Interviewer: The target is a Cof family protein: MPIKMIVTDMDGTLLDEKGEFDRDRLKNILDELDKREMRFVVVTGNEIHRMRLLFGDLLERVTLIAANGARIFDKNEILLGTCWSPDLVAQVLSYFEGRERDVHLVVTAENGAFVKTGTTFPMIEKVMTAEMAQEFYRKINFVEALRPDDFPQVLKMSMMVNEQVAVQATRQLNQDFEGTLNAVTSGYGAIDILQKGIHKAWGLKQLMQKWKIQEQDIMAFGDSENDIEMLQLAGISYAMENADPRVKTVANYLAPANTEAGVLTVLENYLRKGESQWLSNY

The starting binder is: MSSSSSSSRSRRKALEKFLKLLKKNKKKFKKLKKKHKDDDEDSEIIEFFENIIDNPNEQLFAELLLFFDLFPDFFDLMMKFLEFLEEDDDE

Folding the sequences together gives this model.
């Protein structure tokens, strides 16, 4: 049964300990995948900008599930993005009514970032040059009211609170919006407020539906617990030698460590020797 | 907590690593400033990071995470400077 899609995580999987991969080896692999009409899919929590640095022109030859599924690019063009439901937008804005300035609420939509008038960023203003401040405030739209009807395409919200209370504020948000949003602290009192259900496996499912690809058509590589659902979707799964023990239990096979370019090594062997070589553990 | 946190944490870790390297490597930092002195935009970005080192503050770091969200090209430039600071251990 021929594989149609290769799926790999980045950090700890495709990338070595320096955050790099062998560009020439990947290019040669991509050439072979193209001949066989196979897809190479990168899944990451990272945004497109880091991926552009790492891949350069090779990004036009891969599919990217970025931001843990929130953005999907194919050949460096946006393929799929998710927006909040209007009901969720309205509920969250109502939840923060009267507190928007206190928590530095930011609504990030496709047309820009929006904050209530009077919201300040006093610490970054002290370190920005005049030109940087001009650019920063050009991208931020100050509005008298954060009205749900003004935001047809909300991508996320964020807030900043004292670090002392960030964990409790995050817990309270997740409790109050049980099942509909996922609030996550980023450290330093920053909190990302995200629509629930968007993750690596969800992003992969979107591609499977769009391209009519089934589990048996997928070979996947991962190393951490946030890869487990993705690995379970693949008919053929590899845990990296450096992976968490739980990941190794879930995966069908073991690949060499990321520090030994395990993803590239398994793919080179698969493409050269055919499917029977990788179906055994070694 | 599976769905969304890793891009913000990755940027946080990169920022912390960059600031640590700047503090530790004053000579490399001076070389970085001199190398980019003739580019006004690069010089401003380097001055920006110098000011951050002089004012370590949790609220500043939270505001920086928003800043990187809004300015991904600026984050890319920081990553390029980080590579320079990491790669010049040898000479």
């Amino acid at each position: 049964m021929p594989i149609k899609m290769i799926v790999t995580d980045m950090d700890g999987t495709l990338l070595d300990e320096k955050g790099e991969f062998d560009r020439d080896r990947l290019k040669n692999i991509l050439d072979e995948l193209d001949k066989r009409e196979m897809r190479f899919v990168v899944v990451t929590g990272n945004e497109i900008h880091r991926m552009r640095l790492l891949f350069g022109d090779l990004l036009e030859r891969v599919t990217l599930i970025a931001a843990n599924g929130a953005r999907i690019f194919d050949k460096n063009e946006i393929l799929l993005g998710t927006c909040w439901s209007p009901d969720l937008v309205a509920q969250v804005l109502s939840y923060f009514e009267g507190r928007e300035r206190d928590v530095h609420l930011v609504v990030t939509a496709e047309n820009g970032a929006f904050v209530k008038t009077g919201t300040t960023f006093p610490m970054i203003e002290k370190v920005m040059t005049a030109e940087m401040a001009q650019e920063f405030y050009r991208k931020i739209n100050f509005v008298e009211a954060l009205r749900p009807d003004d935001f047809p395409q909300v991508l996320k919200m964020s807030m900043m609170v004292n670090e002392q209370v960030a964990v409790q504020a995050t817990r309270q948000l997740n409790q109050d919006f049980e099942g509909t949003l996922n609030a996550v602290t980023s450290g330093y009192g920053a909190i990302d407020i995200l629509q629930k259900g968007i993750h690596k496996a969800w992003g992969l499912k979107q591609l499977m539906q769009k391209w009519k690809i089934q589990e048996q058509d997928i070979m996947a590589f991962g190393d951490s617990e946030n890869d487990i659902e993705m690995l379970q979707l693949a008919g053929i799964s590899y845990a990296m030698e450096n992976a968490d023990p739980r990941v190794k239990t879930v995966a069908n096979y073991l690949a060499p460590a990321n520090t030994e370019a395990g993803v590239l090594t398994v793919l080179e062997n698969y493409l050269r020797k055919g499917e029977s070589q990788w179906l055994s553990n070694y | 907590m599976s769905s969304s946190s890793s891009s913000s944490r990755s940027r946080r870790k990169a920022l912390e690593k960059f600031l640590k390297l700047l503090k530790k490597n004053k000579k490399k930092f001076k070389k970085l400033k001199k190398k980019h002195k003739d580019d006004d935009e690069d010089s401003e970005i380097i001055e920006f990071f110098e000011n951050i080192i002089d004012n370590p503050n949790e609220q500043l770091f939270a505001e920086l995470l928003l800043f990187f969200d809004l300015f991904p090209d600026f984050f890319d430039l920081m990553m390029k400077f980080l590579e320079f600071l990491e790669e010049d251990d040898d000479e």

Designer: All structures and binding effects here are computed predictions, with none measured in a laboratory.

Interviewer: Binder Glu58, in helix 3, rests against the target's Tyr188 and the similarly charged Glu163. Does E58Q improve complementarity at the interface?

Designer: No, predicted binding is about the same. Gln58 keeps the Tyr188 contact and hydrogen-bonds to Glu163, while binder Phe67 loses target Met132. Relieving that repulsion apparently gains little. The starting design remains our reference.

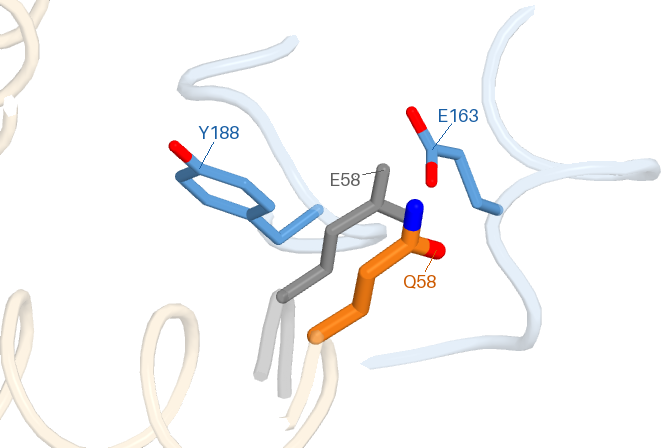
E58Q beside target Glu163 and Tyr188, with the old side chain gray, the new one orange and target residues blue. The close-ups each come from a single predicted structure, whose polar contacts are dashed; the discussion ignores those that don't recur across predictions.

Interviewer: Binder Glu16 hydrogen-bonds to target Tyr188, and binder Ile52 touches target Val127. The binder's Glu63 hydrogen-bonds to the target backbone at Met123 and Ile124. Do E16V, I52M and E63L together make it bind better?

Designer: No, it is predicted to bind worse, and it cannot be placed reliably on the target. Valine and leucine side chains cannot form those hydrogen bonds, which may matter, but the changes' effects are inseparable here.

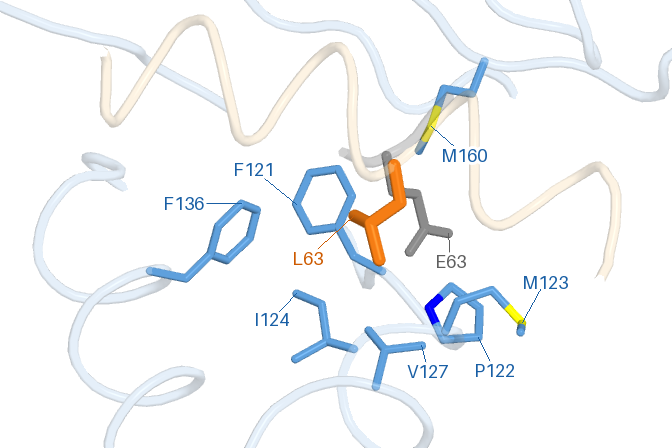
E63L with target Phe121, Met123, Ile124 and Met160.

Interviewer: Binder Asp76, in helix 4, lies against target His49. Does the D76I variant hold on more tightly?

Designer: Seemingly yes, by a large predicted margin. Ile76 touches target His49, Arg50 and Leu53. The binder shifts, its Arg11 forming a salt bridge with target Asp192 and its Leu15 meeting target Tyr188. A branched hydrocarbon probably suits the leucine and the arginine's carbon stem better than a carboxylate, which is costly to withdraw from water. This becomes the reference.

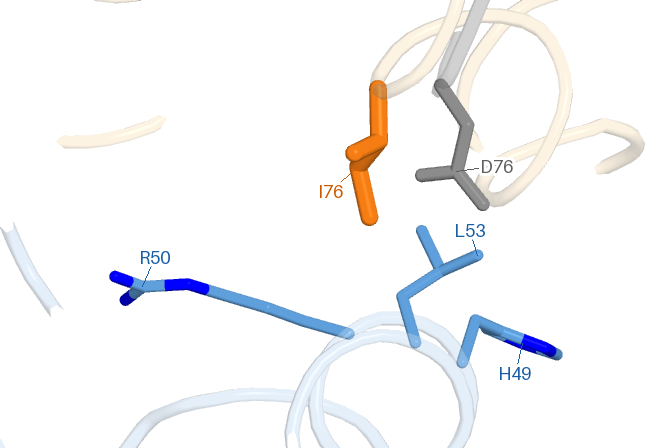
D76I with target His49, Arg50 and Leu53, the old binder superimposed on the new pose.

Interviewer: Binder Gln59 touches target Met123, and binder Pro72 touches target His49. The binder's Phe67 sits among target Ile124, Met128 and Phe136. Is combining Q59E, F67I and P72L deleterious to binding?

Designer: Yes, severely so in the prediction. No dependable arrangement emerges, so contacts cannot explain it. Removing an aromatic ring from a hydrophobic cluster might leave a gap, though the other changes could also contribute.

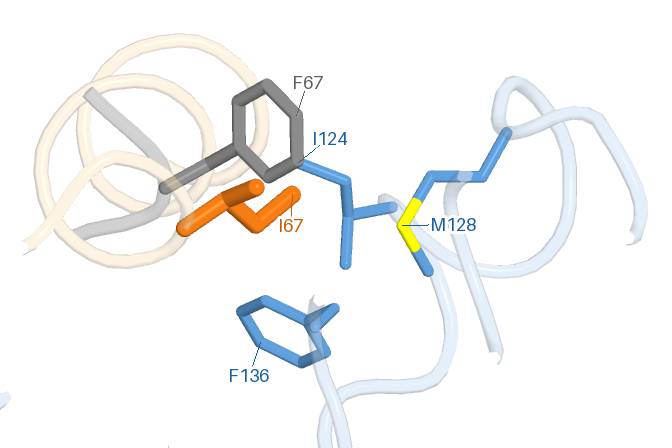
F67I with target Ile124, Met128 and Phe136, the variant superimposed on the earlier pose.

Interviewer: Binder Ser3, in the opening loop, has no lasting partner, while its Arg11 bonds to target Ser186 and Asp192. Binder Glu58 and Gln59 touch target Tyr188 and Met123, respectively. Do S3Y, R11K, E58P and Q59D improve the fit?

Designer: No, computed binding worsens. The binder moves, and its Tyr3 reaches target Glu47, Ala67, Ala70 and Lys156. However, its Lys11 disengages, and its Pro58 and Asp59 only graze the surface. The tyrosine's gains apparently fail to cover the losses elsewhere.

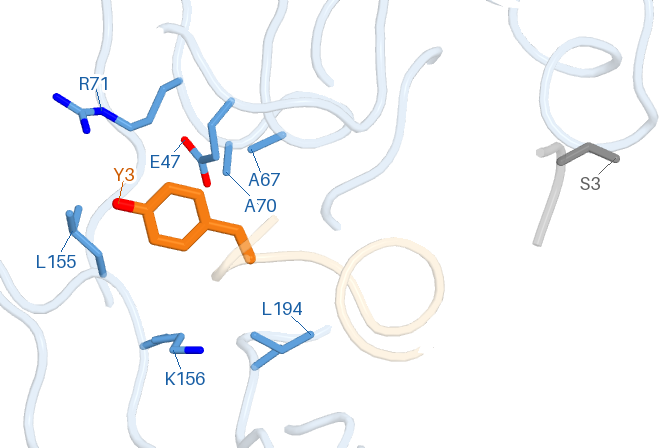
S3Y with target Glu47, Ala67, Ala70 and Lys156, the old binder superimposed on the new pose.

Interviewer: Binder Ser10, in helix 1, makes no consistent contact. Does S10N make binding better?

Designer: No, predicted binding stays about the same. Asn10 finds no partner either, so this polar swap probably goes unfelt by the target. The reference still carries only D76I.

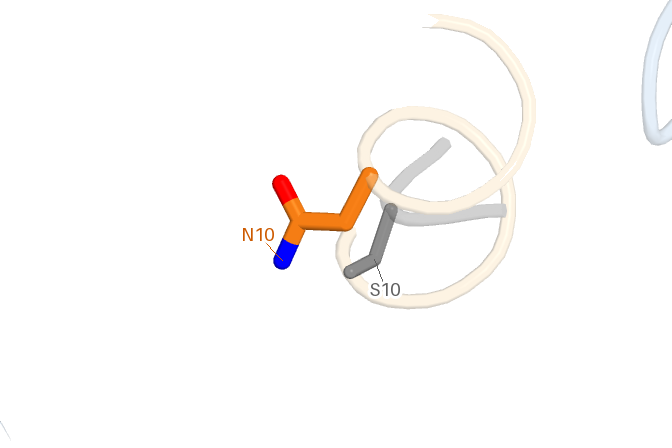
S10N, with no target residue near enough to draw.

Interviewer: Binder Glu16 now just brushes target Tyr188, which binder Glu58 leans on. The binder's loop residue Phe71 lies against target Glu135, Phe136 and Lys139. Does a variant with E16W, E58M and F71S hold on more tightly?

Designer: Seemingly not; its modelled grip loosens greatly, and its position becomes uncertain. Serine cannot replace the broad nonpolar face of phenylalanine, a plausible cause that this combination does not isolate.

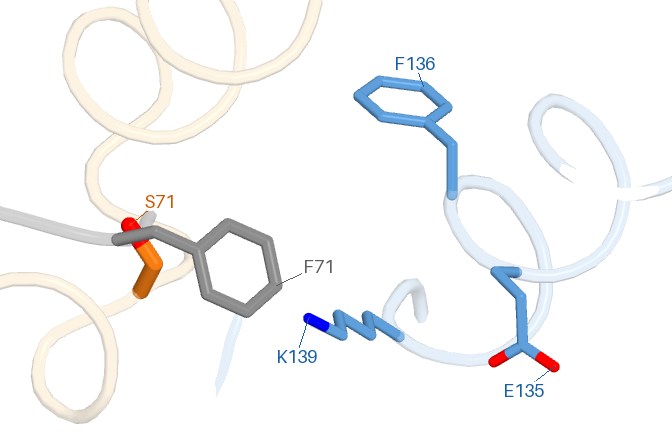
F71S beside target Glu135, Phe136 and Lys139.

Interviewer: Binder Ser4 has no regular partner. Binder Asn57, Leu65 and Phe74 touch target Met123, Ser186 and Met132, respectively. Are S4T, N57T, L65F and F74Y together deleterious?

Designer: No, they are predicted to be advantageous, and all enter the reference. Phe65, in helix 3, spans target Ser186, Tyr188 and Ala190. Thr57 keeps Met123, while Thr4 and Tyr74 make no sustained contact. Binder Phe48 also gains target Ile124. The larger ring at 65 may cover the surface better, but this variant alone cannot assign credit.

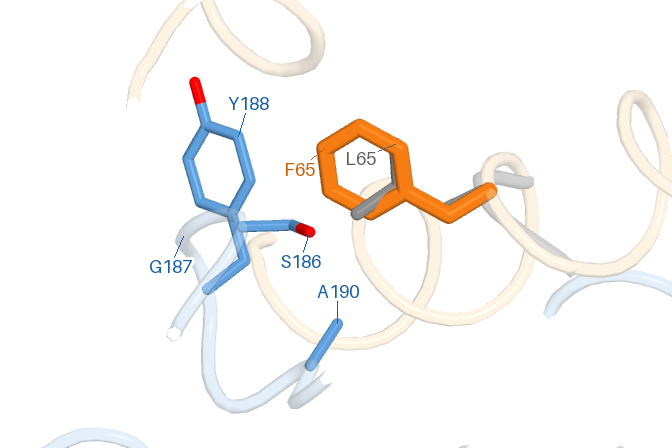
L65F with target Ser186, Gly187, Tyr188 and Ala190.

Interviewer: In helix 3, binder Glu58 and Phe61 touch target Tyr188, and binder Phe67 meets target Ile124, Met128 and Phe136. Do E58D, F61H and F67N improve complementarity?

Designer: No, predicted binding worsens sharply, with no trustworthy placement to inspect. Trading phenyl rings for smaller, polar groups plausibly weakens the helix's hydrophobic face. Phe67 is again replaced in a failing variant, though again alongside other changes.

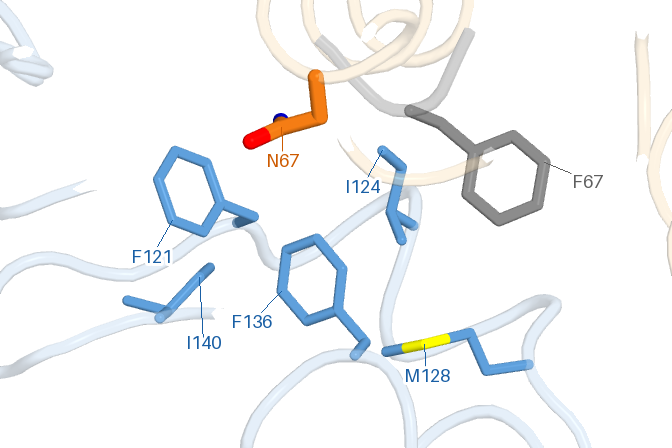
F67N among target Phe121, Ile124, Met128, Phe136 and Ile140.

Interviewer: Binder Ser8 and Ile52 touch target Val184 and Val127, respectively, while binder Phe61 and Pro72 touch target Tyr188 and His49. Do S8T, I52F, F61M and P72I make it bind better?

Designer: No, it is expected to bind far worse. Thr8 keeps Val184 and hydrogen-bonds to target Asp192, and Met61 keeps Tyr188. But Phe52 only skims Val127, Ile72 disengages, and binder Leu15 and Phe48 lose target Tyr188 and Ile124. Scattered packing losses probably outweigh the new interactions.

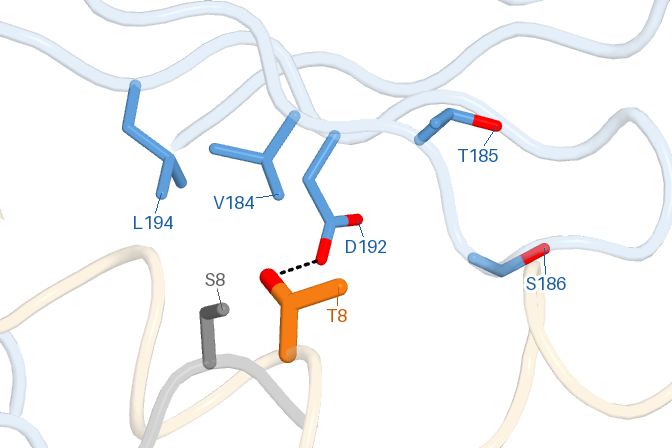
S8T with target Val184, Thr185, Ser186 and Asp192, the old binder superimposed on the new pose.

Interviewer: Binder Glu63 nestles among target Phe121, Met123, Ile124 and Met160, hydrogen-bonding to the backbone of Met123 and Ile124. Does the E63M variant hold on more tightly?

Designer: Seemingly not; its predicted grip is far looser. Met63 touches the same neighbours but loses the hydrogen bonds. Although the site looks greasy, its backbone NH groups probably need an acceptor such as a carboxylate. That also fits the earlier loss with the variant containing E63L.

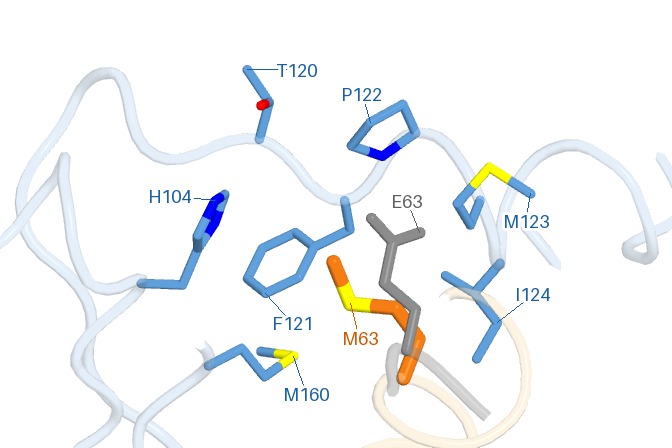
E63M with target Phe121, Met123, Ile124 and Met160.

Interviewer: Binder Phe65 covers target Ser186, Tyr188 and Ala190. Is reverting it, with F65L, deleterious?

Designer: Yes, the prediction makes it deleterious. Leu65 reaches only Ser186, and binder Phe48 loses target Ile124 again. This isolates position 65, supporting the idea that the ring's wider coverage contributes to the earlier gain. Phe65 stays.

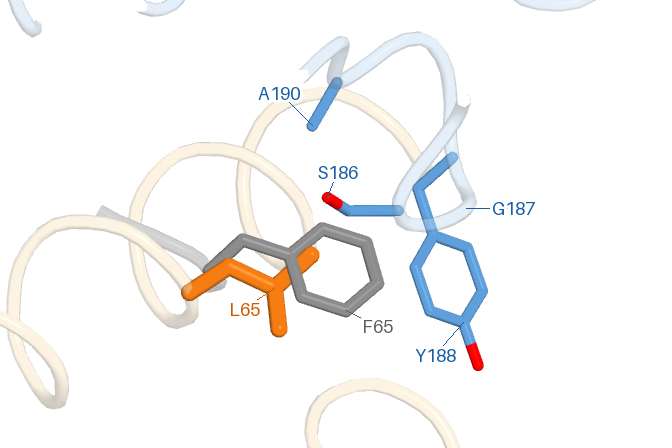
F65L beside target Ser186, Gly187, Tyr188 and Ala190.

Interviewer: Binder Arg11, in helix 1, hydrogen-bonds to target Ser186 and pairs with target Asp192, near the target's positive Lys156. Does R11K alone improve the fit?

Designer: No, computed binding is essentially unchanged. Lys11 keeps the salt bridge and loses the Ser186 bond, suggesting that this bond is dispensable here. The reference keeps arginine.

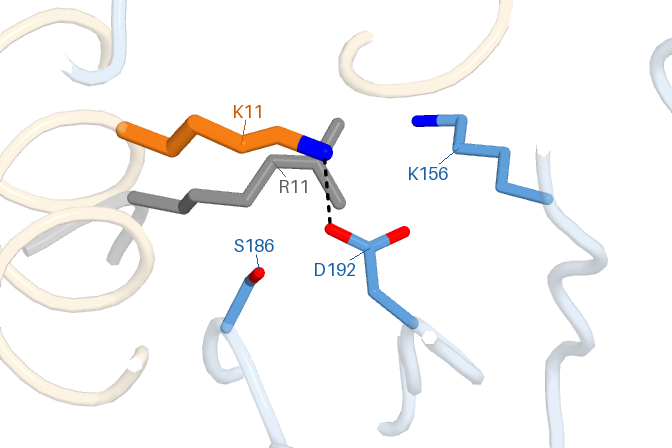
R11K with target Lys156, Ser186 and Asp192.

Interviewer: Binder Leu60, in helix 3, fits against target Met123, Ile124 and Val127. Does L60M make binding better?

Designer: No, predicted binding is much worse. Met60 retains only Met123. Further away, binder Arg11 loses its hydrogen bond and salt bridge, and binder Leu15 leaves target Tyr188. Leucine's branched shape probably seats the helix in a way that flexible, unbranched methionine cannot, despite their similar size.

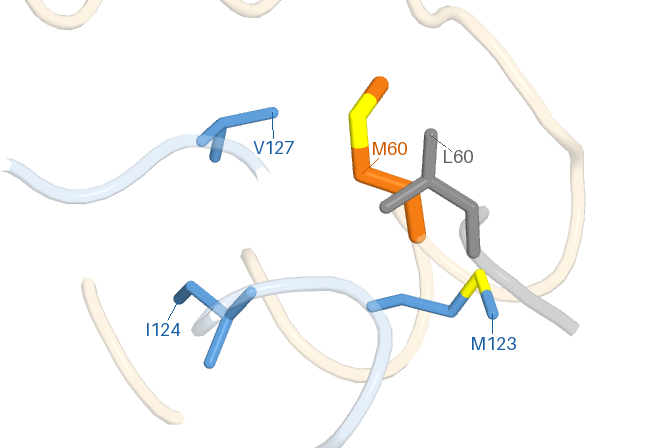
L60M beside target Met123, Ile124 and Val127.

Interviewer: Binder Ser2 and Tyr74 lack stable contacts, and binder Gln59 touches target Met123. Does a variant with S2P, Q59E and Y74L hold on more tightly?

Designer: Seemingly yes; predicted binding improves, and this becomes the reference. Pro2 stays free, Glu59 keeps Met123, and Leu74 just grazes target Met132. Binder Thr4 now meets target Lys156 and Asp192, and binder Ser5 hydrogen-bonds to the backbone of target Ala67. A better-seated opening loop may explain the gain, but no single change can claim it. Q59E, part of an earlier losing variant, is evidently tolerated in this setting.

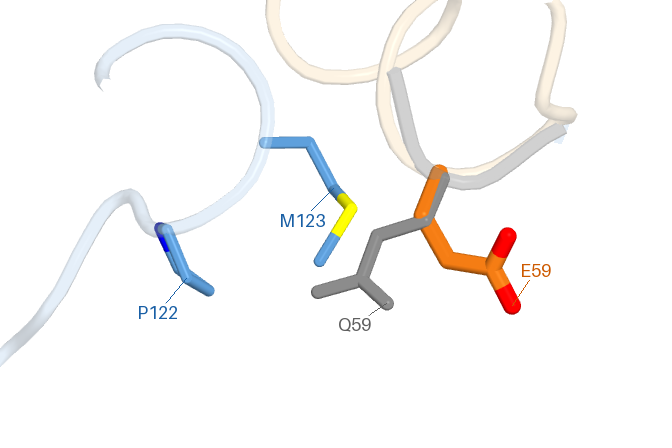
Q59E with target Pro122 and Met123.

Interviewer: Which design comes out best overall?

Designer: That one, carrying S2P, S4T, N57T, Q59E, L65F, F74L and D76I. It is predicted to bind far better than the start, with a confidently modelled interface. Its sequence is: MPSTSSSSRSRRKALEKFLKLLKKNKKKFKKLKKKHKDDDEDSEIIEFFENIIDNPTEELFAELFLFFDLFPDLFILMMKFLEFLEEDDDE

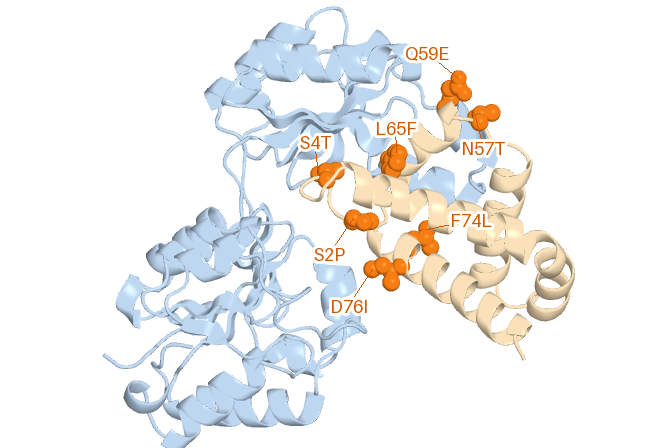
The final complex, with the target pale blue, the binder pale orange and side chains that differ from the start as orange spheres.

Interviewer: What does this target want from a binder?

Designer: The predictions favor a closely fitted hydrophobic face on helix 3 with a polar anchor. That means branched Leu60 against target Met123, Ile124 and Val127, aromatic Phe65 across target Ser186, Tyr188 and Ala190, and Glu63 bonding to the target backbone at Met123 and Ile124. On helix 4, they strongly favor nonpolar isoleucine over aspartate at 76, beside target His49 and Leu53.

Binder Phe61, Phe67 and Phe71 look worth keeping, although that evidence comes only from combined changes. At binder position 11, either arginine or lysine can pair with target Asp192, and neutralizing binder Glu58 offers little. The predictions argue against shrinking the aromatic contacts or making them polar, swapping Leu60 for methionine, and making position 63 hydrophobic merely because its neighbours are.